# Side chains at an antibody interface with a DUF3301 protein

The target is a DUF3301 domain-containing protein from Gammaproteobacteria, possibly a single domain of it.

Target sequence: MNEVLLFSLTIAIIAYWWYGTQCRETAIIEAKRLCGLDGLQFLDQTVELTKQWPSRNKHGSVCYCRSYTFEFTTTGEQRYQGRILIISGKIVKSDLDVYRIEY

The site spans a helical stretch from Thr26 to Asp38, a strand from Lys90 to Ser94, and nearby loops. The binder is an antibody Fv.

Starting sequences: VH: EVQLVQSGGGLVKPGGSLRLSCAASGITFSKYYLSWVRQAPGKGLEWVSVISYKGATHYADSVKGRFTISRDNSKNTLYLQMNSLRAEDTAVYYCARSKGEYFSGSGLDYWGQGTLVTVSS VL: DIQMTQSPSSLSASVGDRVTITCRASQSILNYLNWYQQKPGKAPKLLIYAADELESGVPSRFSGSGSETEFTLTISSLHPDDFATYYCQQYVNSPSLTFGQGTKVEIK

A model of the two together, with the target as the first chain:
């Protein structure tokens, strides 16, 4: 009983962690891309997972959703946030909060 | 019915200027990234410029300093001001809208009909 | 800059054939790749986005696959309407958006 269950739980924990690590790396790349497009300074250690939940895609299959936030600045004085939604390892939506360029 | 209607092309001498326009109906530009893509006769597609929904601009190295992208969301219109034109700028110019609000990377899902710009003596 | 190389540059095929077009990136672009179809005298049309997602209204005979540096567009059974030029396009390192050189699919 317990040996098979423990092994299976250990594999599931490792897979969860691995998937989460890959999603975070993907979120970092997208945050850098968005900030580069708008000429913003991405704060590279600010990417954090804020929500995760199961859902169903348009075909009815179960998928897993993760929402990340990150921070950026225009001139270094004020920080703003962006958000990235990842579903099944793919970026589905990303946006930046309203910001001003301050001199 | 969605249409991106382009205007402003034509023949111009080297060193001359043209302004291209791209007006949308049936869809909105205001929350979207907008791009210009060109295609020289018999050649492939070349990205020219992009403008964000907030007005941030980027250009291909081949046109930087000579071309200016702009938008007027109240008229649902995208512009490309082309100055100091060269023979290698001869191409069909397309405007396009990026797929997804506030997101530039999902592909260009709506395209204009294309406007020919010819630069020759 | 990321270079995108398509192969083959052109191919001839008959209606009903399975067609495969490859796009290779000079460095990893994750799944940040789009595919477009262009017929002579027409604007390009988006077929596939995010490497393998089919755009609305595109026939299911089109499919995309691949990740990182090598990507494939497949037409499972070629139709007369599919004779066109196909382009891949990366967007991972904006503003450096790059198209492949194109693959022309011609009738045999």
């Amino acid at each position: 009983m317990n040996e098979v269950l423990l092994f299976s739980l250990t594999i599931a924990i490792i897979a969860y962690w691995w998937y989460g690590t890959q999603c975070r790396e993907t979120a970092i790349i997208e945050a850098k891309r968005l900030c580069g497009l708008d000429g913003l300074q991405f704060l590279d250690q600010t990417v954090e997972l804020t929500k995760q939940w199961p859902s169903r895609n348009k075909h009815g299959s179960v998928c897993y959703c993760r929402s990340y936030t990150f921070e950026f600045t225009t001139t270094g004085e004020q920080r703003y946030q962006g958000r990235i939604l990842i579903i099944s390892g793919k970026i589905v939506k990303s946006d930046l909060d309203v910001y001003r360029i301050e001199y | 019915e969605v249409q991106l209607v382009q205007s402003g092309g034509g023949l111009v001498k080297p060193g001359g200027s043209l302004r291209l326009s791209c007006a949308a109906s049936g869809i909105t530009f205001s929350k979207y990234y907008l791009s210009w893509v060109r295609q020289a006769p018999g050649k492939g597609l070349e990205w020219v410029s992009v403008i964000s929904y907030k007005g941030a601009t980027h250009y291909a190295d081949s046109v930087k300093g000579r071309f200016t992208i702009s938008r007027d969301n109240s008229k649902n219109t995208l512009y490309l001001q082309m100055n100091s034109l060269r023979a290698e700028d001869t191409a069909v110019y397309y405007c396009a809208r990026s797929k997804g609000e506030y997101f530039s990377g999902s592909g260009l899902d709506y395209w204009g009909q294309g406007t020919l710009v010819t630069v020759s003596s | 800059d990321i270079q995108m190389t398509q192969s083959p540059s052109s191919l001839s095929a008959s209606v009903g054939d399975r067609v495969t077009i490859t796009c290779r990136a000079s460095q990893s672009i994750l799944n940040y790749l789009n595919w477009y179809q262009q017929k002579p005298g027409k604007a390009p049309k988006l077929l596939i986005y995010a490497a393998d997602e089919l755009e609305s209204g595109v026939p299911s005979r089109f499919s995309g696959s691949g990740s990182e540096t090598e990507f494939t567009l497949t037409i499972s059974s070629l139709h007369p309407d599919d004779f066109a030029t196909y382009y891949c396009q990366q967007y991972v390192n904006s503003p450096s958006l790059t198209f492949g050189q194109g693959t022309k699919v011609e009738i045999k």

Numbering is sequential along each chain. Binder residues are marked heavy or light, and all others belong to the target. Every structure and binding outcome here is computed, not measured. Each variant is built on the current lead and compared with it. The first lead is the starting design, which the model cannot place reliably on the target.

## The CDR loops

What happens with heavy F103Y/light Y32I, in CDR-H3 and CDR-L1? Neither old residue has established contacts. Predicted binding is reduced. The variant gains a hydroxyl and loses an aromatic ring, but remains without a reliable pose to explain the result.

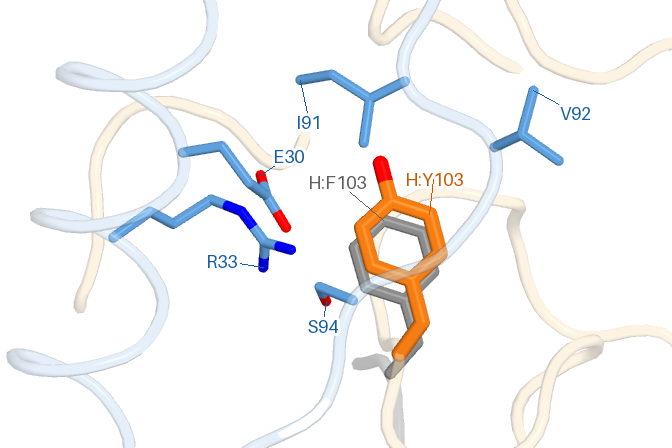
Heavy F103Y near Glu30, Arg33 and Ile91, with the old side chain gray, the new one orange and target residues blue. The close-ups each come from a single predicted structure, whose polar contacts are dashed; the description keeps to bonds found in a majority of the models.

How does light S94T fare in CDR-L3? The serine has no known partner, and the swap reduces predicted binding. Threonine adds a methyl group, but its placement is too uncertain to interpret.

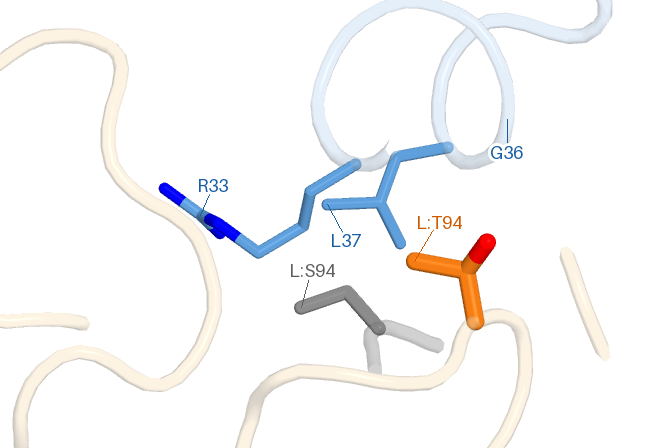
Light S94T near Arg33, Gly36 and Leu37.

What about heavy Y33K/Y102W, replacing CDR-H1 and CDR-H3 tyrosines whose contacts are unknown? Predicted binding is reduced. The pose stays unresolved, so neither the new charge nor the larger ring can be singled out.

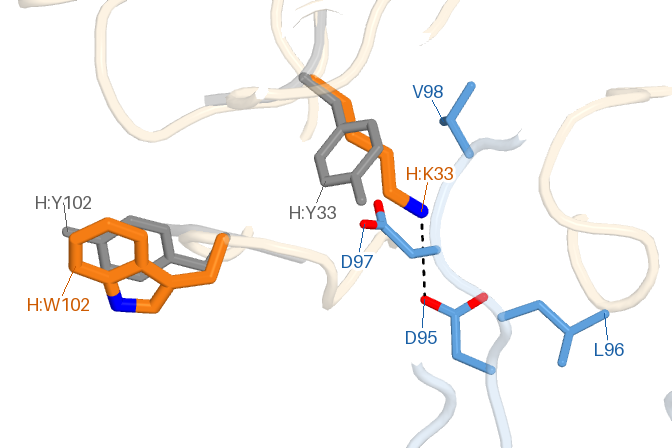
Heavy Y33K/Y102W near Asp95, Leu96, Asp97 and Val98, with the old binder overlaid on the new pose.

What does light Y91F do to a CDR-L3 tyrosine with no assigned contacts? It leaves predicted binding reduced. Only a hydroxyl is removed, so that group may matter, though no dependable pose shows how.

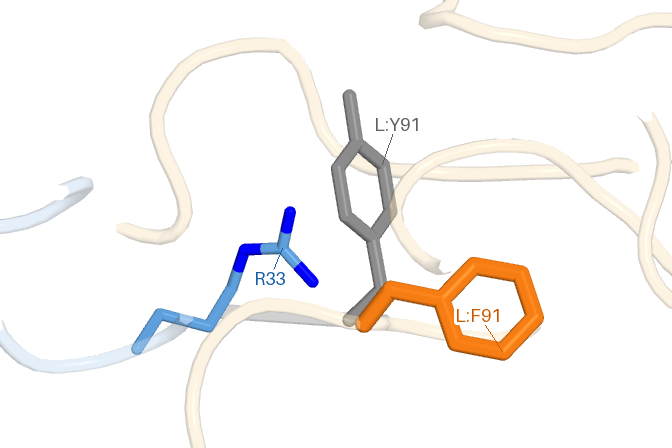
Light Y91F near Arg33.

And light E53D, at a CDR-L2 glutamate with no known partner? Predicted binding is essentially unchanged. The charge survives on a shorter side chain, and docking remains uncertain.

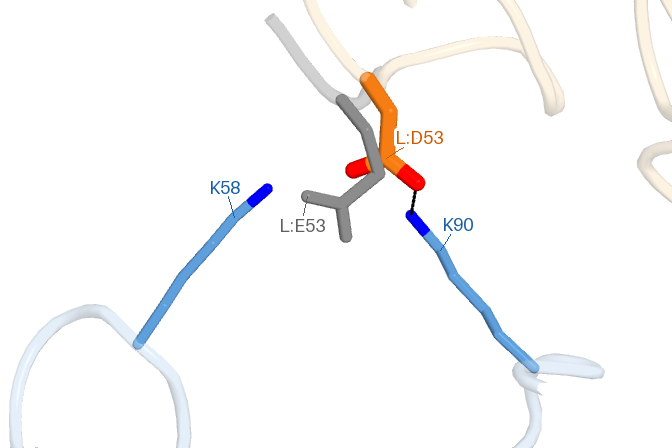
Light E53D near Lys58 and Lys90.

What follows from heavy V50A/S52D in CDR-H2, together with light Y32A? None of the old residues has defined contacts. Predicted binding is reduced, and there is no settled interface to say why.

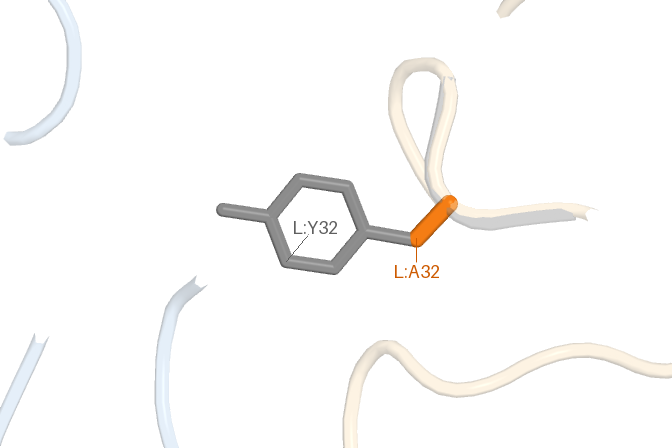
Light Y32A, with the old binder overlaid on the new pose and no target residue close enough to draw.

## CDR-H3, CDR-L3 and their neighbours

How does heavy F103Y/light V92L compare, again at positions without established contacts? Predicted binding is improved, and this becomes the current lead. A credible pose appears: heavy Tyr103 hydrogen-bonds to Glu30 and Arg33 and lies against both, plus Leu34 and target Ser94. Light Leu92 only grazes Ile29 and Arg33. A hydroxyl-bearing ring plausibly suits this charged helix, but neither swap is tested alone.

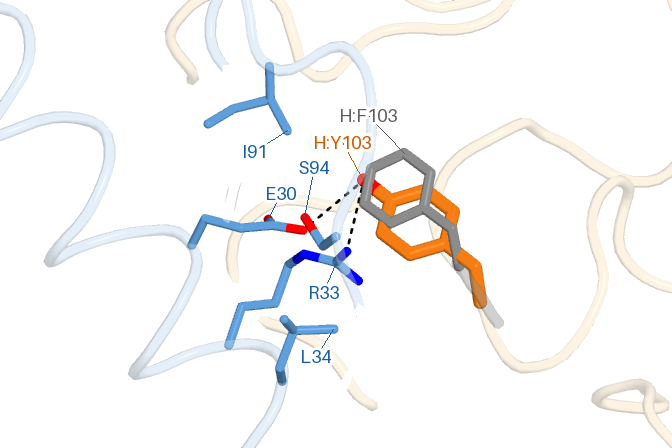
Heavy F103Y among Glu30, Arg33, Leu34, Ile91 and target Ser94.

What does light S94N do where serine rests against Arg33 and Leu37? Predicted binding is about unchanged, so the serine stays. Asparagine keeps only the Leu37 contact, suggesting some tolerance for small polar side chains.

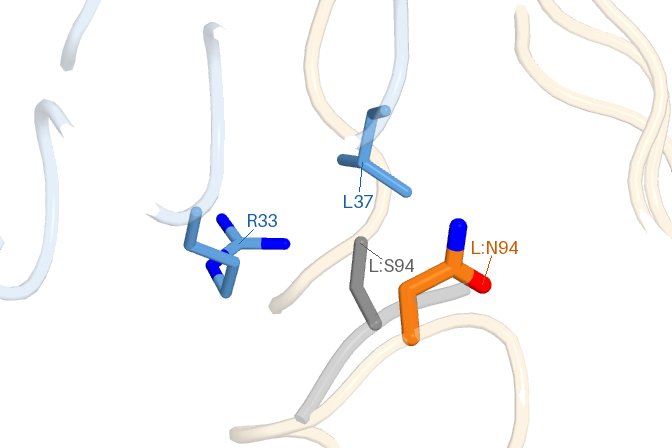
Light S94N beside Arg33 and Leu37.

What happens with light Y32K/S94M? The tyrosine hydrogen-bonds to Glu30 and leans on Arg33 and Ile91, while the serine meets Arg33 and Leu37. Predicted binding is sharply reduced, and the pose becomes unreliable. Lysine probably cannot replace the ring's flat packing surface, though the longer methionine may contribute.

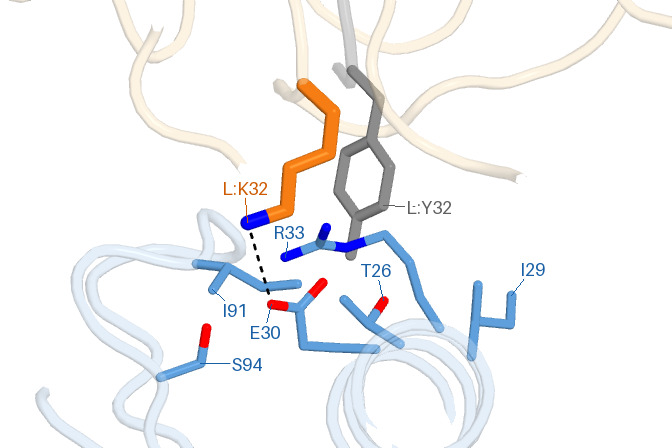
Light Y32K near Glu30, Arg33 and Ile91.

How does heavy Y33K/light D52N fare? The tyrosine contacts Leu37 and hydrogen-bonds to Asp38, and the CDR-L2 aspartate forms a salt bridge with Lys90. Predicted binding is reduced. No firm pose remains, and losing either the ring or the charge pair could be responsible.

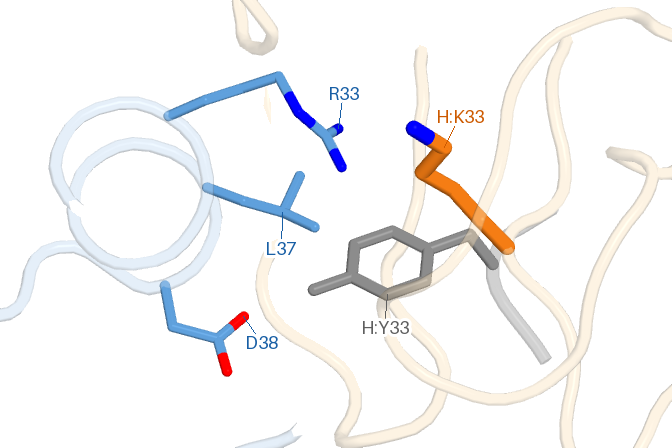
Heavy Y33K near Arg33, Leu37 and Asp38.

What about light Y32V/L92R? The tyrosine engages Glu30, Arg33 and Ile91, while the leucine brushes Ile29 and Arg33. Predicted binding is greatly reduced, with docking uncertain again. Valine lacks tyrosine's reach and hydroxyl, and the new arginine may be repelled by Arg33.

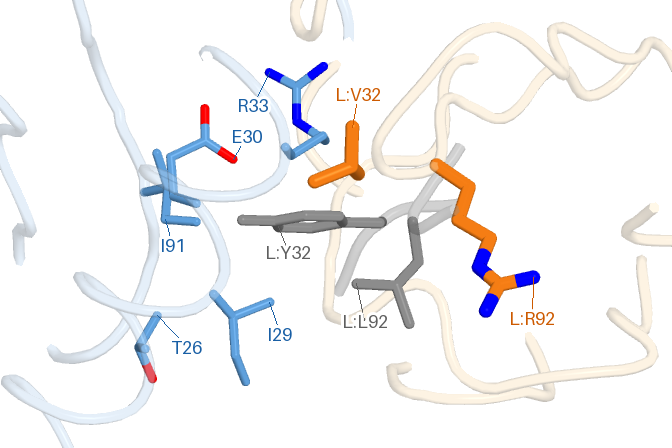
Light Y32V/L92R near Ile29, Glu30, Arg33 and Ile91.

## CDR-H1, CDR-H2 and CDR-L1

What comes of heavy Y33H/S52T, where tyrosine engages Leu37 and Asp38 and serine just reaches Asp38? Predicted binding is roughly unchanged, and the current lead stays. Histidine only skims Leu37, while threonine packs there and takes over the Asp38 hydrogen bond, so the swaps may offset each other. CDR-H3 also shifts its hydrogen bonds from Glu30 and Arg33 to Asp38 and the backbone of target Ser94.

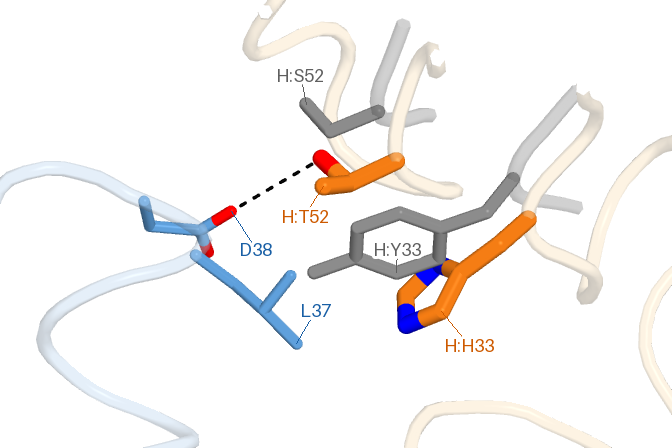
Heavy Y33H/S52T beside Leu37 and Asp38.

How does heavy S52Y/light Y32N compare? The serine grazes Asp38, and the tyrosine meets Glu30, Arg33 and Ile91. Predicted binding is much reduced, and the model no longer settles on a pose. The new ring may crowd CDR-H2. Also, every variant replacing light Tyr32 has fared worse, which suggests it matters, although each carries other swaps.

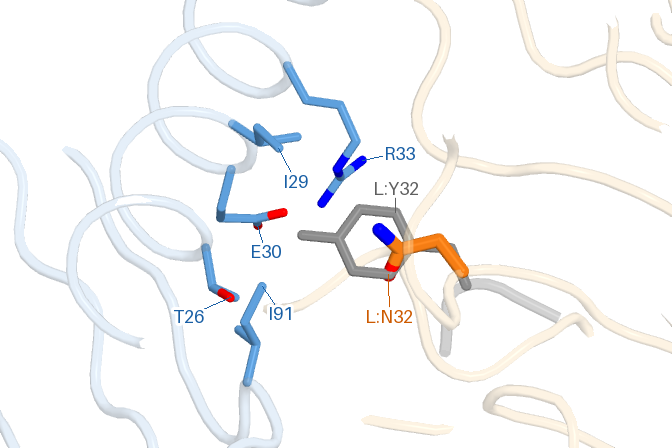
Light Y32N near Glu30, Arg33 and Ile91.

## CDR-H3 and the light-chain rim

What does heavy S106L do at a CDR-H3 serine with no lasting target contact? Predicted binding is improved, making this the current lead. Leucine makes no lasting contact either, but heavy Ser104 now hydrogen-bonds to Arg33 through its backbone. The benefit may be indirect, through the shape of the loop.

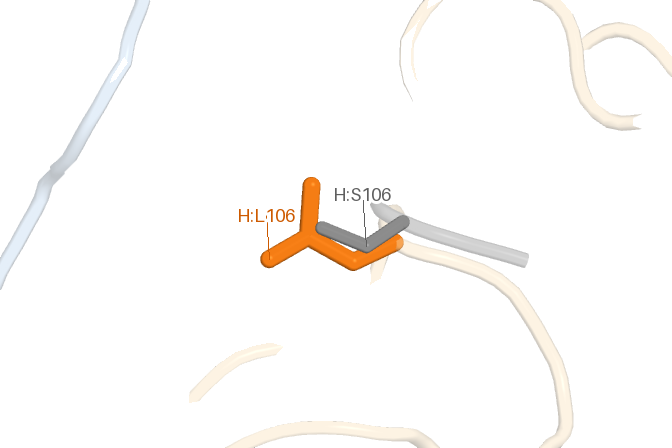
Heavy S106L, with no target residue close enough to draw.

What happens with heavy Y102E and light S94T/P95Q? The tyrosine has no stable contact, the serine lies against Arg33 and Leu37, and the proline brushes Leu37. Predicted binding is improved, and all three swaps carry forward.

Glutamate just reaches Lys93 and target Ser94, threonine keeps serine's partners, and glutamine has no stable contact. Elsewhere, heavy His58 bonds to the Gly36 backbone, heavy Leu106 meets Leu37, and light Tyr32 packs against Glu30. Heavy Tyr103 gives up its Glu30 and Arg33 hydrogen bonds and its Leu34 contact. The loops seem to reseat, with no single swap clearly responsible. Light S94T alone hurt the starting design, so its effect may depend on context.

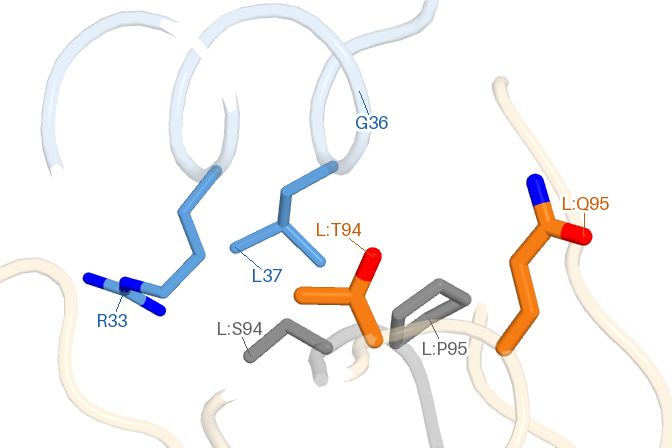
Light S94T/P95Q near Arg33, Gly36 and Leu37.

And light N31T/N93D? The first asparagine, in CDR-L1, skims Lys90 and Ile91, while the second has no persistent partner. Predicted binding is improved, and the variant becomes the current lead. Threonine only grazes Lys90 and aspartate finds no steady partner, but the light Ala50 backbone gains a hydrogen bond to Lys90. The pair may help by positioning neighbouring residues.

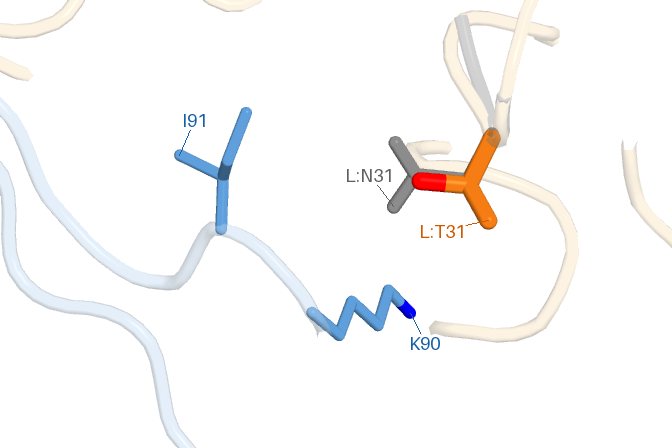
Light N31T beside Lys90 and Ile91.

## Around Leu37

What does heavy S52T do alone, where serine now lightly touches Leu37 and Asp38? Predicted binding is reduced. Threonine's contacts are equally faint, and packing is lost between heavy Leu106 and Leu37, light Tyr32 and Ile91, and light Thr94 and Arg33. The methyl may displace the binder in this setting, whereas it was tolerated alongside heavy His33 in an earlier background.

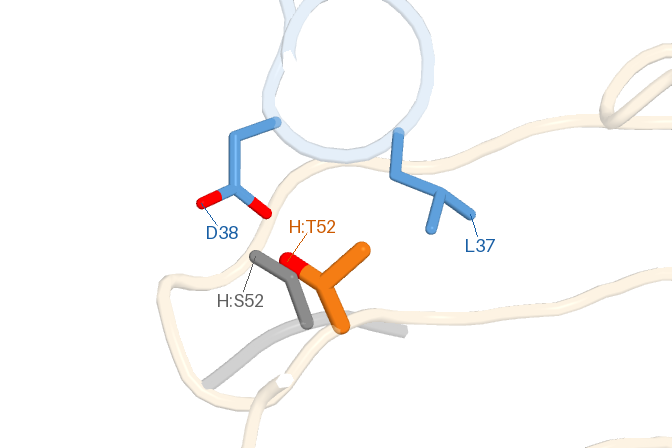
Heavy S52T beside Leu37 and Asp38.

How does heavy G105I fare, at a CDR-H3 glycine with no regular target contact? Predicted binding is reduced. Isoleucine reaches Leu37, but heavy Tyr33 stops packing against Asp38, as does light Tyr32 against Glu30. The branched side chain may act as a wedge or restrict the loop's backbone.

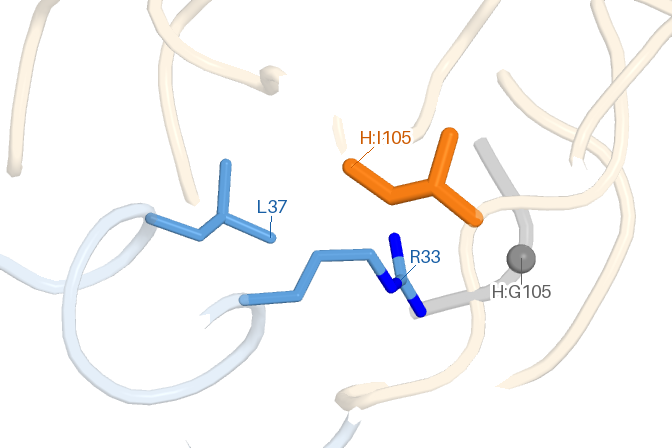
Heavy G105I near Arg33 and Leu37.

## The whole interface

The best design carries heavy Y102E/F103Y/S106L and light N31T/V92L/N93D/S94T/P95Q. Its predicted binding is greatly improved over the start, with moderate confidence in the modelled interface.

Final sequences: VH: EVQLVQSGGGLVKPGGSLRLSCAASGITFSKYYLSWVRQAPGKGLEWVSVISYKGATHYADSVKGRFTISRDNSKNTLYLQMNSLRAEDTAVYYCARSKGEEYSGLGLDYWGQGTLVTVSS VL: DIQMTQSPSSLSASVGDRVTITCRASQSILTYLNWYQQKPGKAPKLLIYAADELESGVPSRFSGSGSETEFTLTISSLHPDDFATYYCQQYLDTQSLTFGQGTKVEIK

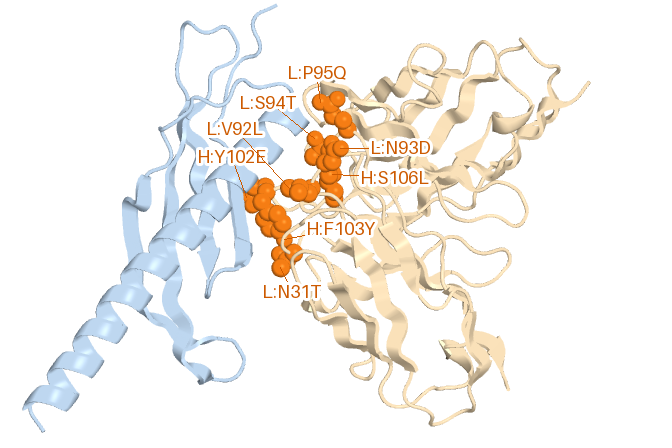
The final complex, with the target pale blue, the binder pale orange and side chains that differ from the start as orange spheres.

Along the helix, the predictions favor aromatic rings that can also hydrogen-bond. Light Tyr32 bonds to Glu30 and covers Arg33 and Ile91, while heavy Tyr33 bonds to Asp38 and covers Leu37. Light Tyr91 and the small light Thr94 also pack against Arg33. Leucines at light 30 and heavy 106 meet the hydrophobic Ile29 and Leu37.

On the strand, Lys90 suits acidic partners, supplied by light Asp52 and Glu53. The backbones of heavy Tyr103, heavy Ser104 and light Ala50 bond to target Ser94, Arg33 and Lys90 respectively, so loop shape probably matters too. In CDR-H2, heavy His58 bonds to the Gly36 and Leu37 backbone, heavy Ala56 rests on Asp38, and heavy Lys54 lies against Tyr99 and Ile101.

The predictions favor keeping heavy 52 small and heavy 105 as glycine. They disfavor combinations that replace light Tyr32, put lysine at heavy 33 or neutralize light Asp52, as well as added bulk that gains one contact at the expense of established ones.